# Fitting an antibody Fv to a helical face of PhoP

The surface covered on the bacterial target, alkaline phosphatase synthesis transcriptional regulatory protein PhoP, consists of two neighboring helices and their adjoining loops. All structures and outcomes here are computed, with no experiment behind them.

Target sequence: MKKKVLVCDDEPHIAESVAYIVDSLGCECLTAVNGEEALQYARDELPEVLVLDVRMPKMDGYAVCAQLKSDVATAGIRIIMLTAFGQRRDEEASEAAGADEFMAKPFSPRRLRIRLGELLGVAERIR

Starting Fv: VH: EVQLVQSGAEVKKPGSSVKVSCKASGGILRVDPISWVRQAPGQGLEWMGVILPILDKTNYAQKFQGRVTITADESTSTAYMELSSLRSEDTAVYYCARLRLKDWTLGSWGQGTLVTVSS VL: NFMLTQPHSVSESPGKTVTISCTRSSGSIGRLGVQWYQQRPGSAPTTVIYEFRKRPSGVPDRFSGSIDSSSNSASLTISGLKTEDEADYYCQSGGNTVFYTVFGGGTKLTVL

In silico complex, binder last:
Amino acid sequence: MKKKVLVCDDEPHIAESVAYIVDSLGCECLTAVNGEEALQYARDELPEVLVLDVRMPKMDGYAVCAQLKSDVATAGIRIIMLTAFGQRRDEEASEAAGADEFMAKPFSPRRLRIRLGELLGVAERIR
Amino acid sequence: EVQLVQSGAEVKKPGSSVKVSCKASGGILRVDPISWVRQAPGQGLEWMGVILPILDKTNYAQKFQGRVTITADESTSTAYMELSSLRSEDTAVYYCARLRLKDWTLGSWGQGTLVTVSS
Amino acid sequence: NFMLTQPHSVSESPGKTVTISCTRSSGSIGRLGVQWYQQRPGSAPTTVIYEFRKRPSGVPDRFSGSIDSSSNSASLTISGLKTEDEADYYCQSGGNTVFYTVFGGGTKLTVL
């Protein structure tokens, strides 16, 4: 079975960039456009990694992360938070909500690929 | 490191209520579960309940259901525990503790608040 | 929904090794993390072990944790006992969510 990555971001360009990177790692990418959808997909599909935008209306990324980390059924999902550049409070809040990694937007595709590879346990093959 | 600072000791009459505060230094209460744990003299630790403010969700131990109310004020980074209908057996030290969502450890504890219930 | 059972007290001489058990009444001990707290008189508890075996920064490596699936228990082991280790020790674990927490009854460690 291919390992699964869920991306939650309502910006199509971000979701497409993450999906491209995930595909290059030999993994399946699922896309959610809001927090409720992300929670549903996370519960149903149990992805190895969730790439999660912090800034979303109503249910922000911190609430999604805290919800998933508060329940044994989903607490094992590794979470990379996509934060606003230069916002130290977002990084502190990400760690407190239980996030495994955080990365400022705009993110480097190469750095994201490296972090995903490490979290997924996929051998690095690209130079 | 975030520290939890609790309100001072209180002496209460039976039948009254007490409200203990727990202020988080460093300012981020919103995403942390805050548990309340009490310890009667010479006894073990007893979990009372928890609030996770970002989810607007609380839960209480069955023993305290109906008598305990746990709240949080994000603007002041302060959690509160109110216990009503006090009896002498409620005499205890009351602690607040932050639960880390990553590993469910009670990683930071307040200094404790002694509540004495006597006539 | 479950209980954690600890011995009421244990004692041992300085330099020796002690093990404190924590037995879970229902559900697998290994499914959820087990934490251990040290409490000295008049003080709040502090973490000595989390997630079965992990030590927080500053906790000496003579403190270690283990589990035994056959007895459905977790254990705290303190080697090279020092008089300053004399304290109460509590295990803690959760239910399926962070909204339920259980403590063991506590173990008084005396260092003779």

Numbering runs sequentially along each chain, without an antibody scheme. Binder residues are marked heavy or light, and all others belong to PhoP. Each trial is compared with the working design, the best one so far.

## The CDRs around the Lys69–Val72 stretch

According to the prediction, trial 1, heavy Trp104→Arg with light Gly33→Tyr and light Phe52→Glu, makes the binder far worse at holding the target. Heavy Trp104 lies against Ser70, Asp71 and Val72 and hydrogen-bonds to the Lys69 backbone, while neither light position has a steady contact. The variant cannot be placed reliably. Losing the broad indole ring is a plausible cause, though it is not isolated.

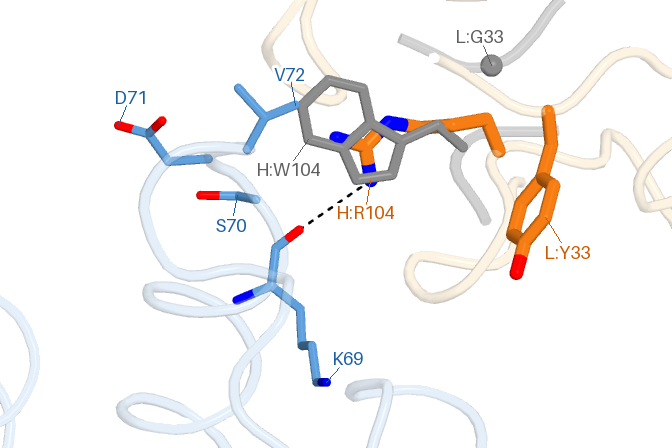
Heavy Trp104→Arg and light Gly33→Tyr, with old side chains gray, new ones orange, and target Lys69 through Val72 blue. Throughout, dashed lines are the polar contacts of just the one model drawn; the discussion ignores those that don't recur across predictions.

Given light Gly94→Val in trial 2, the model expects essentially unaltered binding. Neither residue touches PhoP consistently, so the extra bulk seems tolerated. The working design keeps glycine.

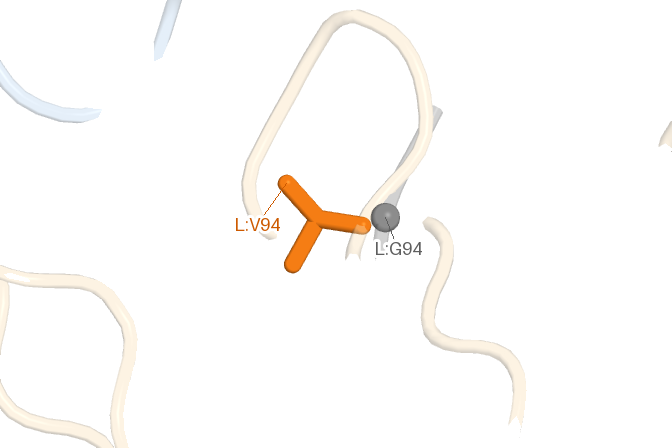
Light Gly94→Val, with no target residue close enough to draw.

Trial 3 brings heavy Gly27→Asp and light Val98→Tyr. What follows is a large predicted impairment. Heavy Gly27 has no steady partner, but light Val98 rests on Ser70 and shares a backbone hydrogen bond with it. Tyrosine may crowd that close approach, although there is no trustworthy pose to check.

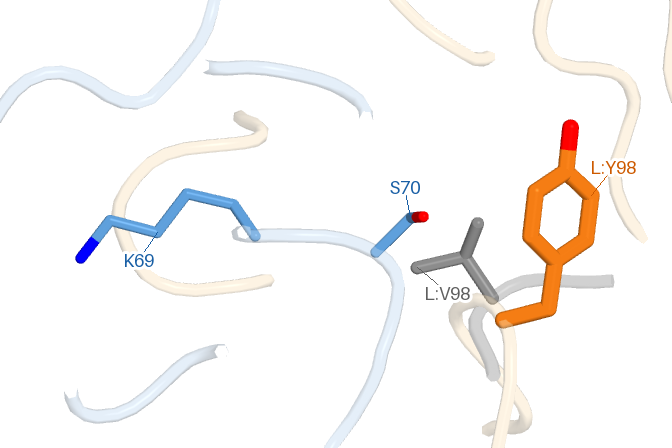
Light Val98→Tyr beside target Lys69 and Ser70.

## The heavy-chain loops over the helices

Trial 4, heavy Asp32→Ser with light Leu32→Asp, is predicted to leave the binder about as good at holding PhoP. Heavy position 32 grazes Ala96 either way, and light position 32 lets go of Val72. Light Thr97 picks up Val72, while the hydrogen bond to Lys69 passes from heavy Trp104 to light Asn96. Such trades may cancel, and the variant is set aside.

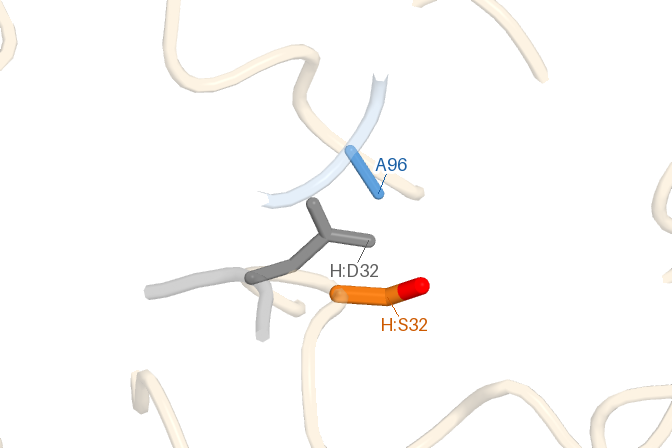
Heavy Asp32→Ser near target Ala96.

With heavy Asp32→Ser and heavy Ile54→Leu in trial 5, the model expects improved binding. The leucine keeps Tyr62 and exchanges Ala63 for Ala66, while the serine still only skims Ala96. Heavy Lys102 gains Gly98, but other contacts go, including the salt bridge from heavy Arg30 to Asp60. The contacts do not clearly explain the gain. Both mutations enter the working design.

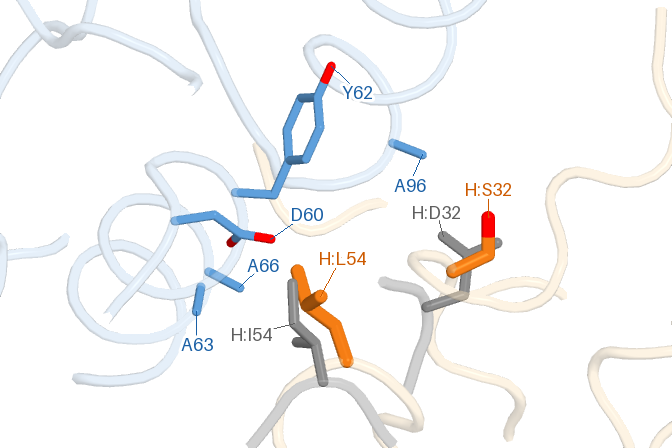
Heavy Ile54→Leu and heavy Asp32→Ser with target Tyr62, Ala63, Ala66 and Ala96.

Trial 6 combines heavy Val31→Ala, heavy Leu55→Phe and heavy Lys102→Met. Predicted binding falls sharply. The original residues cover, respectively, Ala93 and Ala96; Ala63, Ala66 and Gln67; and Gly98 and Asp100. Shrinking one side chain, enlarging another and removing a charge could each hurt, and no dependable pose emerges.

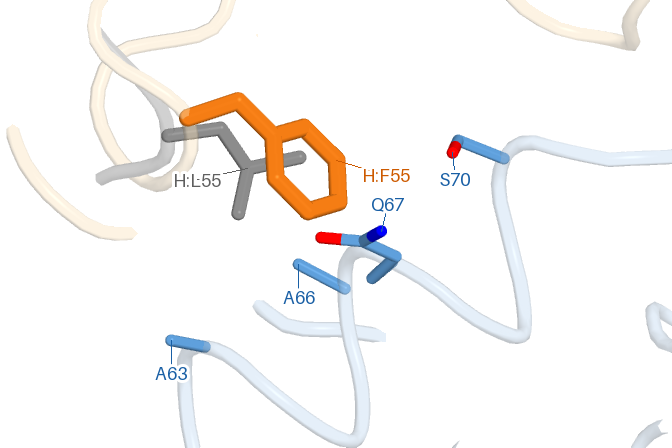
Heavy Leu55→Phe laid onto the earlier pose, with target Ala63, Ala66, Gln67 and Ser70.

By the prediction, trial 7, heavy Leu54→Ile, heavy Lys102→Arg and heavy Thr105→Pro, leaves a much poorer hold. The isoleucine returns to Ala63, the arginine leaves Gly98 and Asp100 to brush Ala75 and Gly76, and the proline grazes the Ala96 area. The pose shifts, restoring the Asp60 salt bridge but taking heavy Leu55 and heavy Leu101 off Ala66. Proline's rigid backbone may reshape CDR-H3, though the blame could be shared.

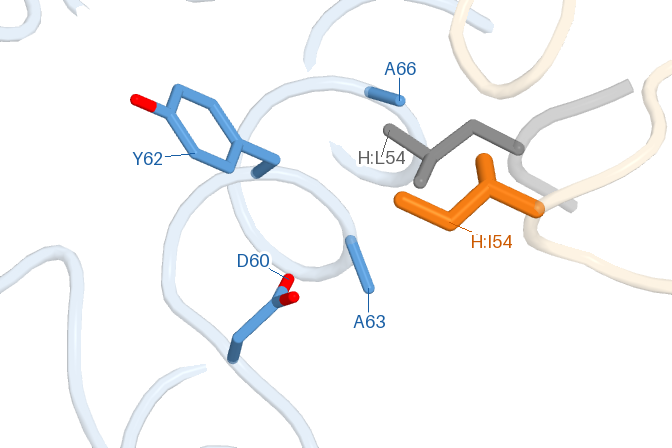
Heavy Leu54→Ile with target Asp60, Tyr62, Ala63 and Ala66.

## The contacts at Ser70 and Val72

Given heavy Trp104→His and light Thr97→Leu in trial 8, the model expects greatly diminished binding. The tryptophan's contacts vanish, as does the threonine's faint touch on Ser70 and Asp71. The binder shifts, breaking the backbone hydrogen bonds from light Asn96 to Val72 and light Val98 to Ser70. The large indole may help hold the neighboring CDR-L3 in register.

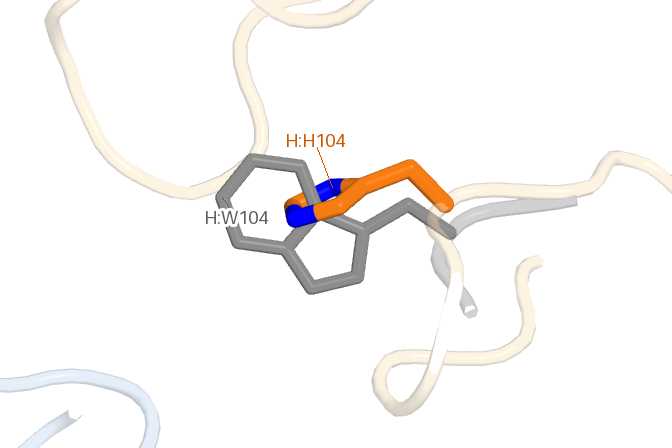
Heavy Trp104→His, with the old binder laid onto the new pose and no target residue close enough to draw.

Trial 9 introduces heavy Val31→Trp and light Val98→Asn. The computed result is a severe impairment. The tryptophan keeps Ala93 and Ala96 and adds Tyr62, but the asparagine only brushes Ser70, and both CDR-L3 backbone bonds disappear. Extra helix coverage apparently cannot make up for that loss.

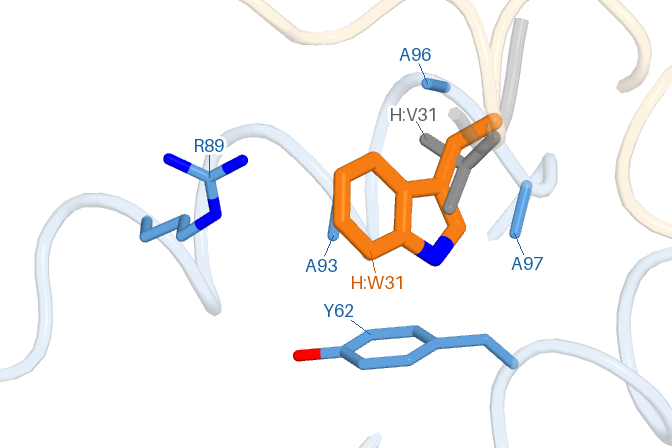
Heavy Val31→Trp among target Tyr62, Arg89, Ala93, Ala96 and Ala97.

According to the prediction, light Leu32→His in trial 10 makes the binder better at holding the target. Leucine sits against Val72, whereas histidine only just reaches it, so added packing is not the explanation. A more polar residue may simply suit this edge of the interface. The histidine is carried forward.

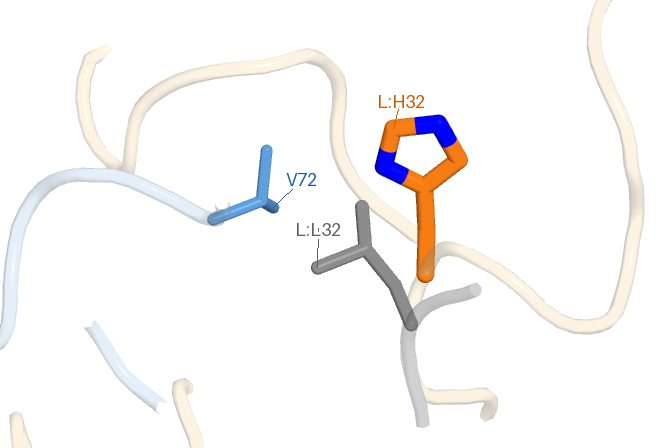
Light Leu32→His beside target Val72.

## The helix faces and their acidic borders

With heavy Arg30→Val and heavy Lys102→Glu in trial 11, expected binding is far weaker. In the working design, heavy Arg30 again pairs with Asp60, and heavy Lys102 lies against Gly98 and Asp100. The variant finds no convincing placement. Removing two positive charges and adding a negative one probably suits these acidic borders poorly.

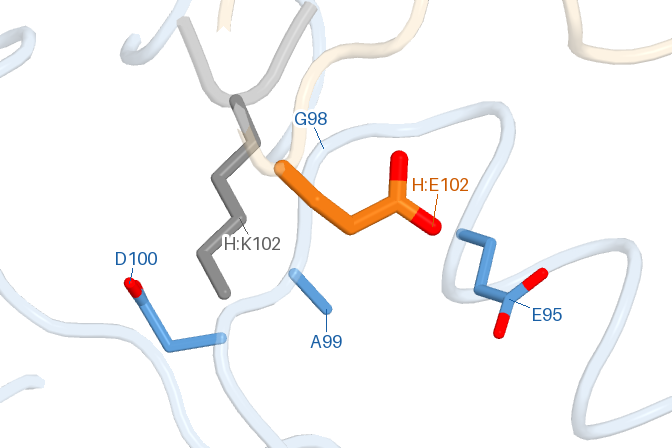
Heavy Lys102→Glu laid onto the earlier pose, with target Glu95, Gly98, Ala99 and Asp100.

Trial 12 pairs heavy Leu54→Ile with light Thr97→Asn. The prediction is little net effect. The isoleucine keeps Tyr62 and trades Ala66 and Ala97 for Ala63, while heavy Val31 takes up Ala97. Asparagine skims Ser70 and Asp71 just as threonine does. Packing seems merely redistributed, and the working design stands.

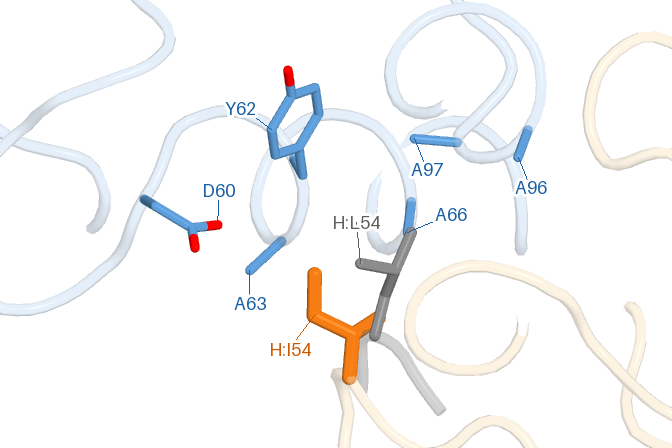
Heavy Leu54→Ile with target Tyr62, Ala63, Ala66 and Ala97.

Trial 13, heavy Gly26→Glu with heavy Leu55→Ile, is predicted to make the hold far worse. The isoleucine keeps Ala63 and Gln67 but misses Ala66, perhaps because it branches closer to the backbone. The glutamate loses glycine's slight touch on Glu92 and may be repelled by that acid. Either could matter.

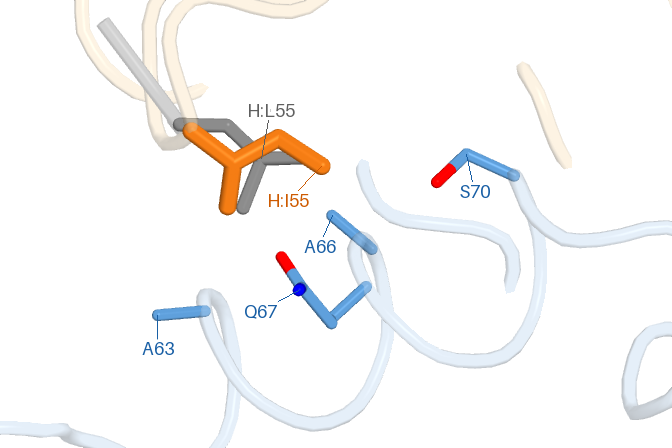
Heavy Leu55→Ile facing target Ala63, Ala66, Gln67 and Ser70.

## CDR-L3 and CDR-H2 along the same helix

Given light Gly95→Phe, light Asn96→Ser and light Val98→His in trial 14, the model expects much diminished binding. The phenylalanine and histidine find no steady partner, and the serine leaves Val72 to graze Lys69 and Ser70. Both CDR-L3 backbone bonds go, along with the bond from heavy Trp104 to Lys69. Side chains probably matter here by setting the loop's shape.

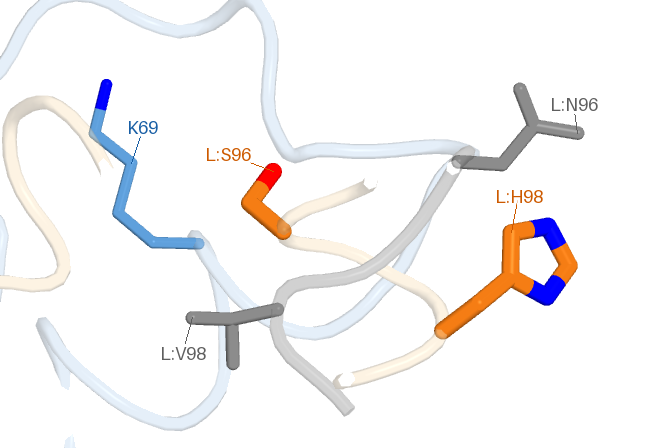
Light Asn96→Ser and light Val98→His near target Lys69, with the old binder laid onto the new pose.

Trial 15 brings heavy Leu55→Ser and light His32→Met. A large predicted loss follows. Heavy Leu55 spans Ala63, Ala66 and Gln67, which a small polar serine is unlikely to cover, while light His32 only brushes Val72. No reliable pose results, and since light position 32 matters by itself in trial 10, methionine may contribute too.

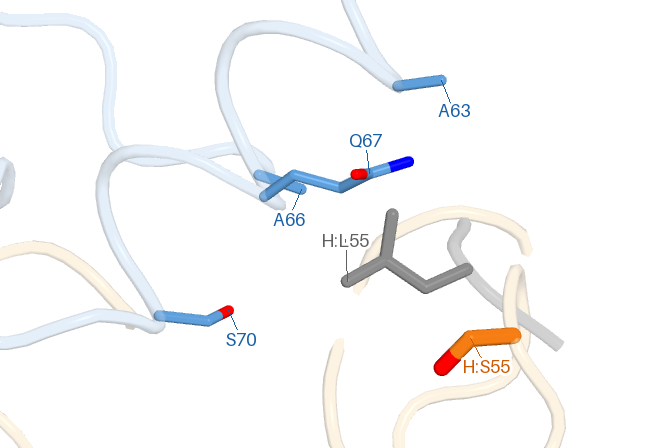
Heavy Leu55→Ser laid onto the earlier pose, with target Ala63, Ala66, Gln67 and Ser70.

By the prediction, trial 16, heavy Ile28→Leu, heavy Leu54→Ile and light Gly94→Val, gives a better hold. Heavy Leu28 turns a marginal touch on Glu92 into packing, heavy Ile54 settles on Tyr62 and Ala63, and light Val94 just reaches Val72. Heavy Leu101 gains Lys69 and Ser70, heavy Trp104 trades Ser70 for Ala75, and heavy Lys102 releases Gly98 and Asp100. The latter two mutations appear in earlier neutral trials, which hints at heavy Leu28 without excluding a joint effect. All three are kept.

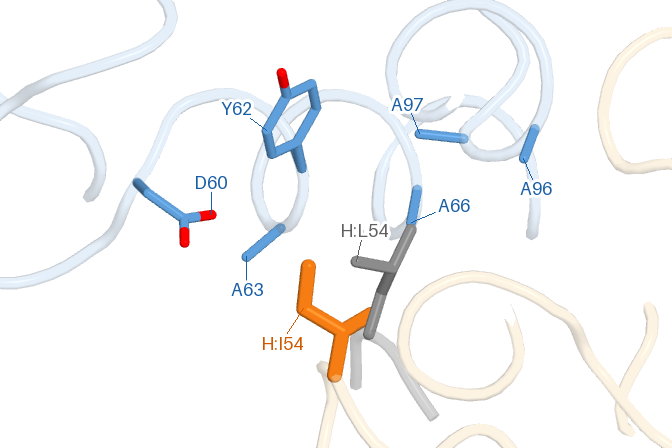
Heavy Leu54→Ile amid target Tyr62, Ala63, Ala66, Ala96 and Ala97.

With light Gly95→Ala and light Phe99→Ile in trial 17, the model expects diminished binding. Alanine grazes Val72 as glycine does, but isoleucine hardly reaches Ser70, where the phenylalanine packs. Heavy Leu101 also loses Lys69, and light Thr97 loses Asp71. The ring may support this junction between the chains. Neither mutation is kept.

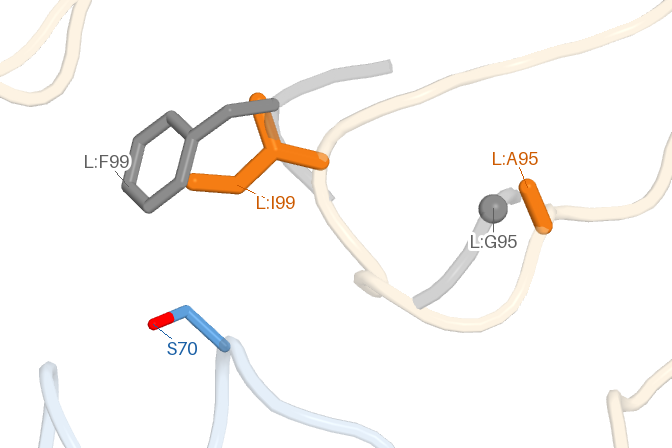
Light Phe99→Ile and light Gly95→Ala near target Ser70.

## The whole interface

The best design comes from trial 16. It differs from the start by heavy Ile28→Leu, heavy Asp32→Ser, light Leu32→His and light Gly94→Val. Its predicted binding is far better than the start's, and its interface is modelled with confidence.

Final Fv: VH: EVQLVQSGAEVKKPGSSVKVSCKASGGLLRVSPISWVRQAPGQGLEWMGVILPILDKTNYAQKFQGRVTITADESTSTAYMELSSLRSEDTAVYYCARLRLKDWTLGSWGQGTLVTVSS VL: NFMLTQPHSVSESPGKTVTISCTRSSGSIGRHGVQWYQQRPGSAPTTVIYEFRKRPSGVPDRFSGSIDSSSNSASLTISGLKTEDEADYYCQSVGNTVFYTVFGGGTKLTVL

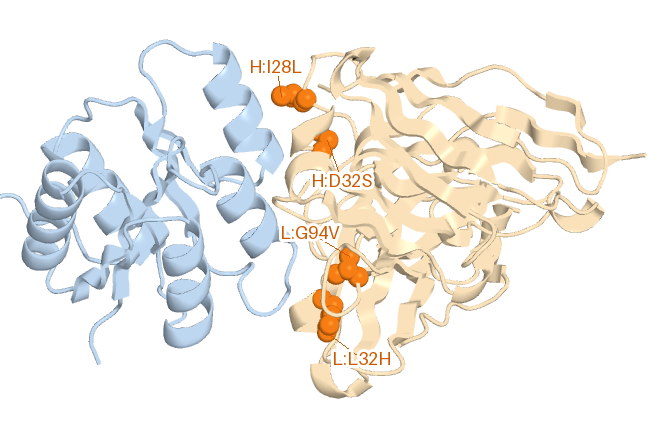
The whole complex, with PhoP pale blue, the binder pale orange and side chains that differ from the start as orange spheres.

On PhoP's alanine-rich helices, the predictions favor medium-sized aliphatic side chains: heavy Val31, heavy Leu55, heavy Leu101, and isoleucine or leucine at heavy position 54, with heavy Leu28 reaching Glu92. Around Lys69–Val72, they favor the large, hydrogen-bonding ring of heavy Trp104 and a CDR-L3 that pairs backbone to backbone through light Asn96 and a compact light Val98. Aromatic light Phe99 and the more polar light His32 suit the flanks.

They also favor keeping heavy Arg30 and heavy Lys102 near the acidic borders, although their contacts come and go. They disfavor variants that replace the tryptophan or heavy Leu55, put bulky or polar residues at light position 98, or add glutamate beside target acids. These cautions all come from combined mutations, so each position's share remains an inference.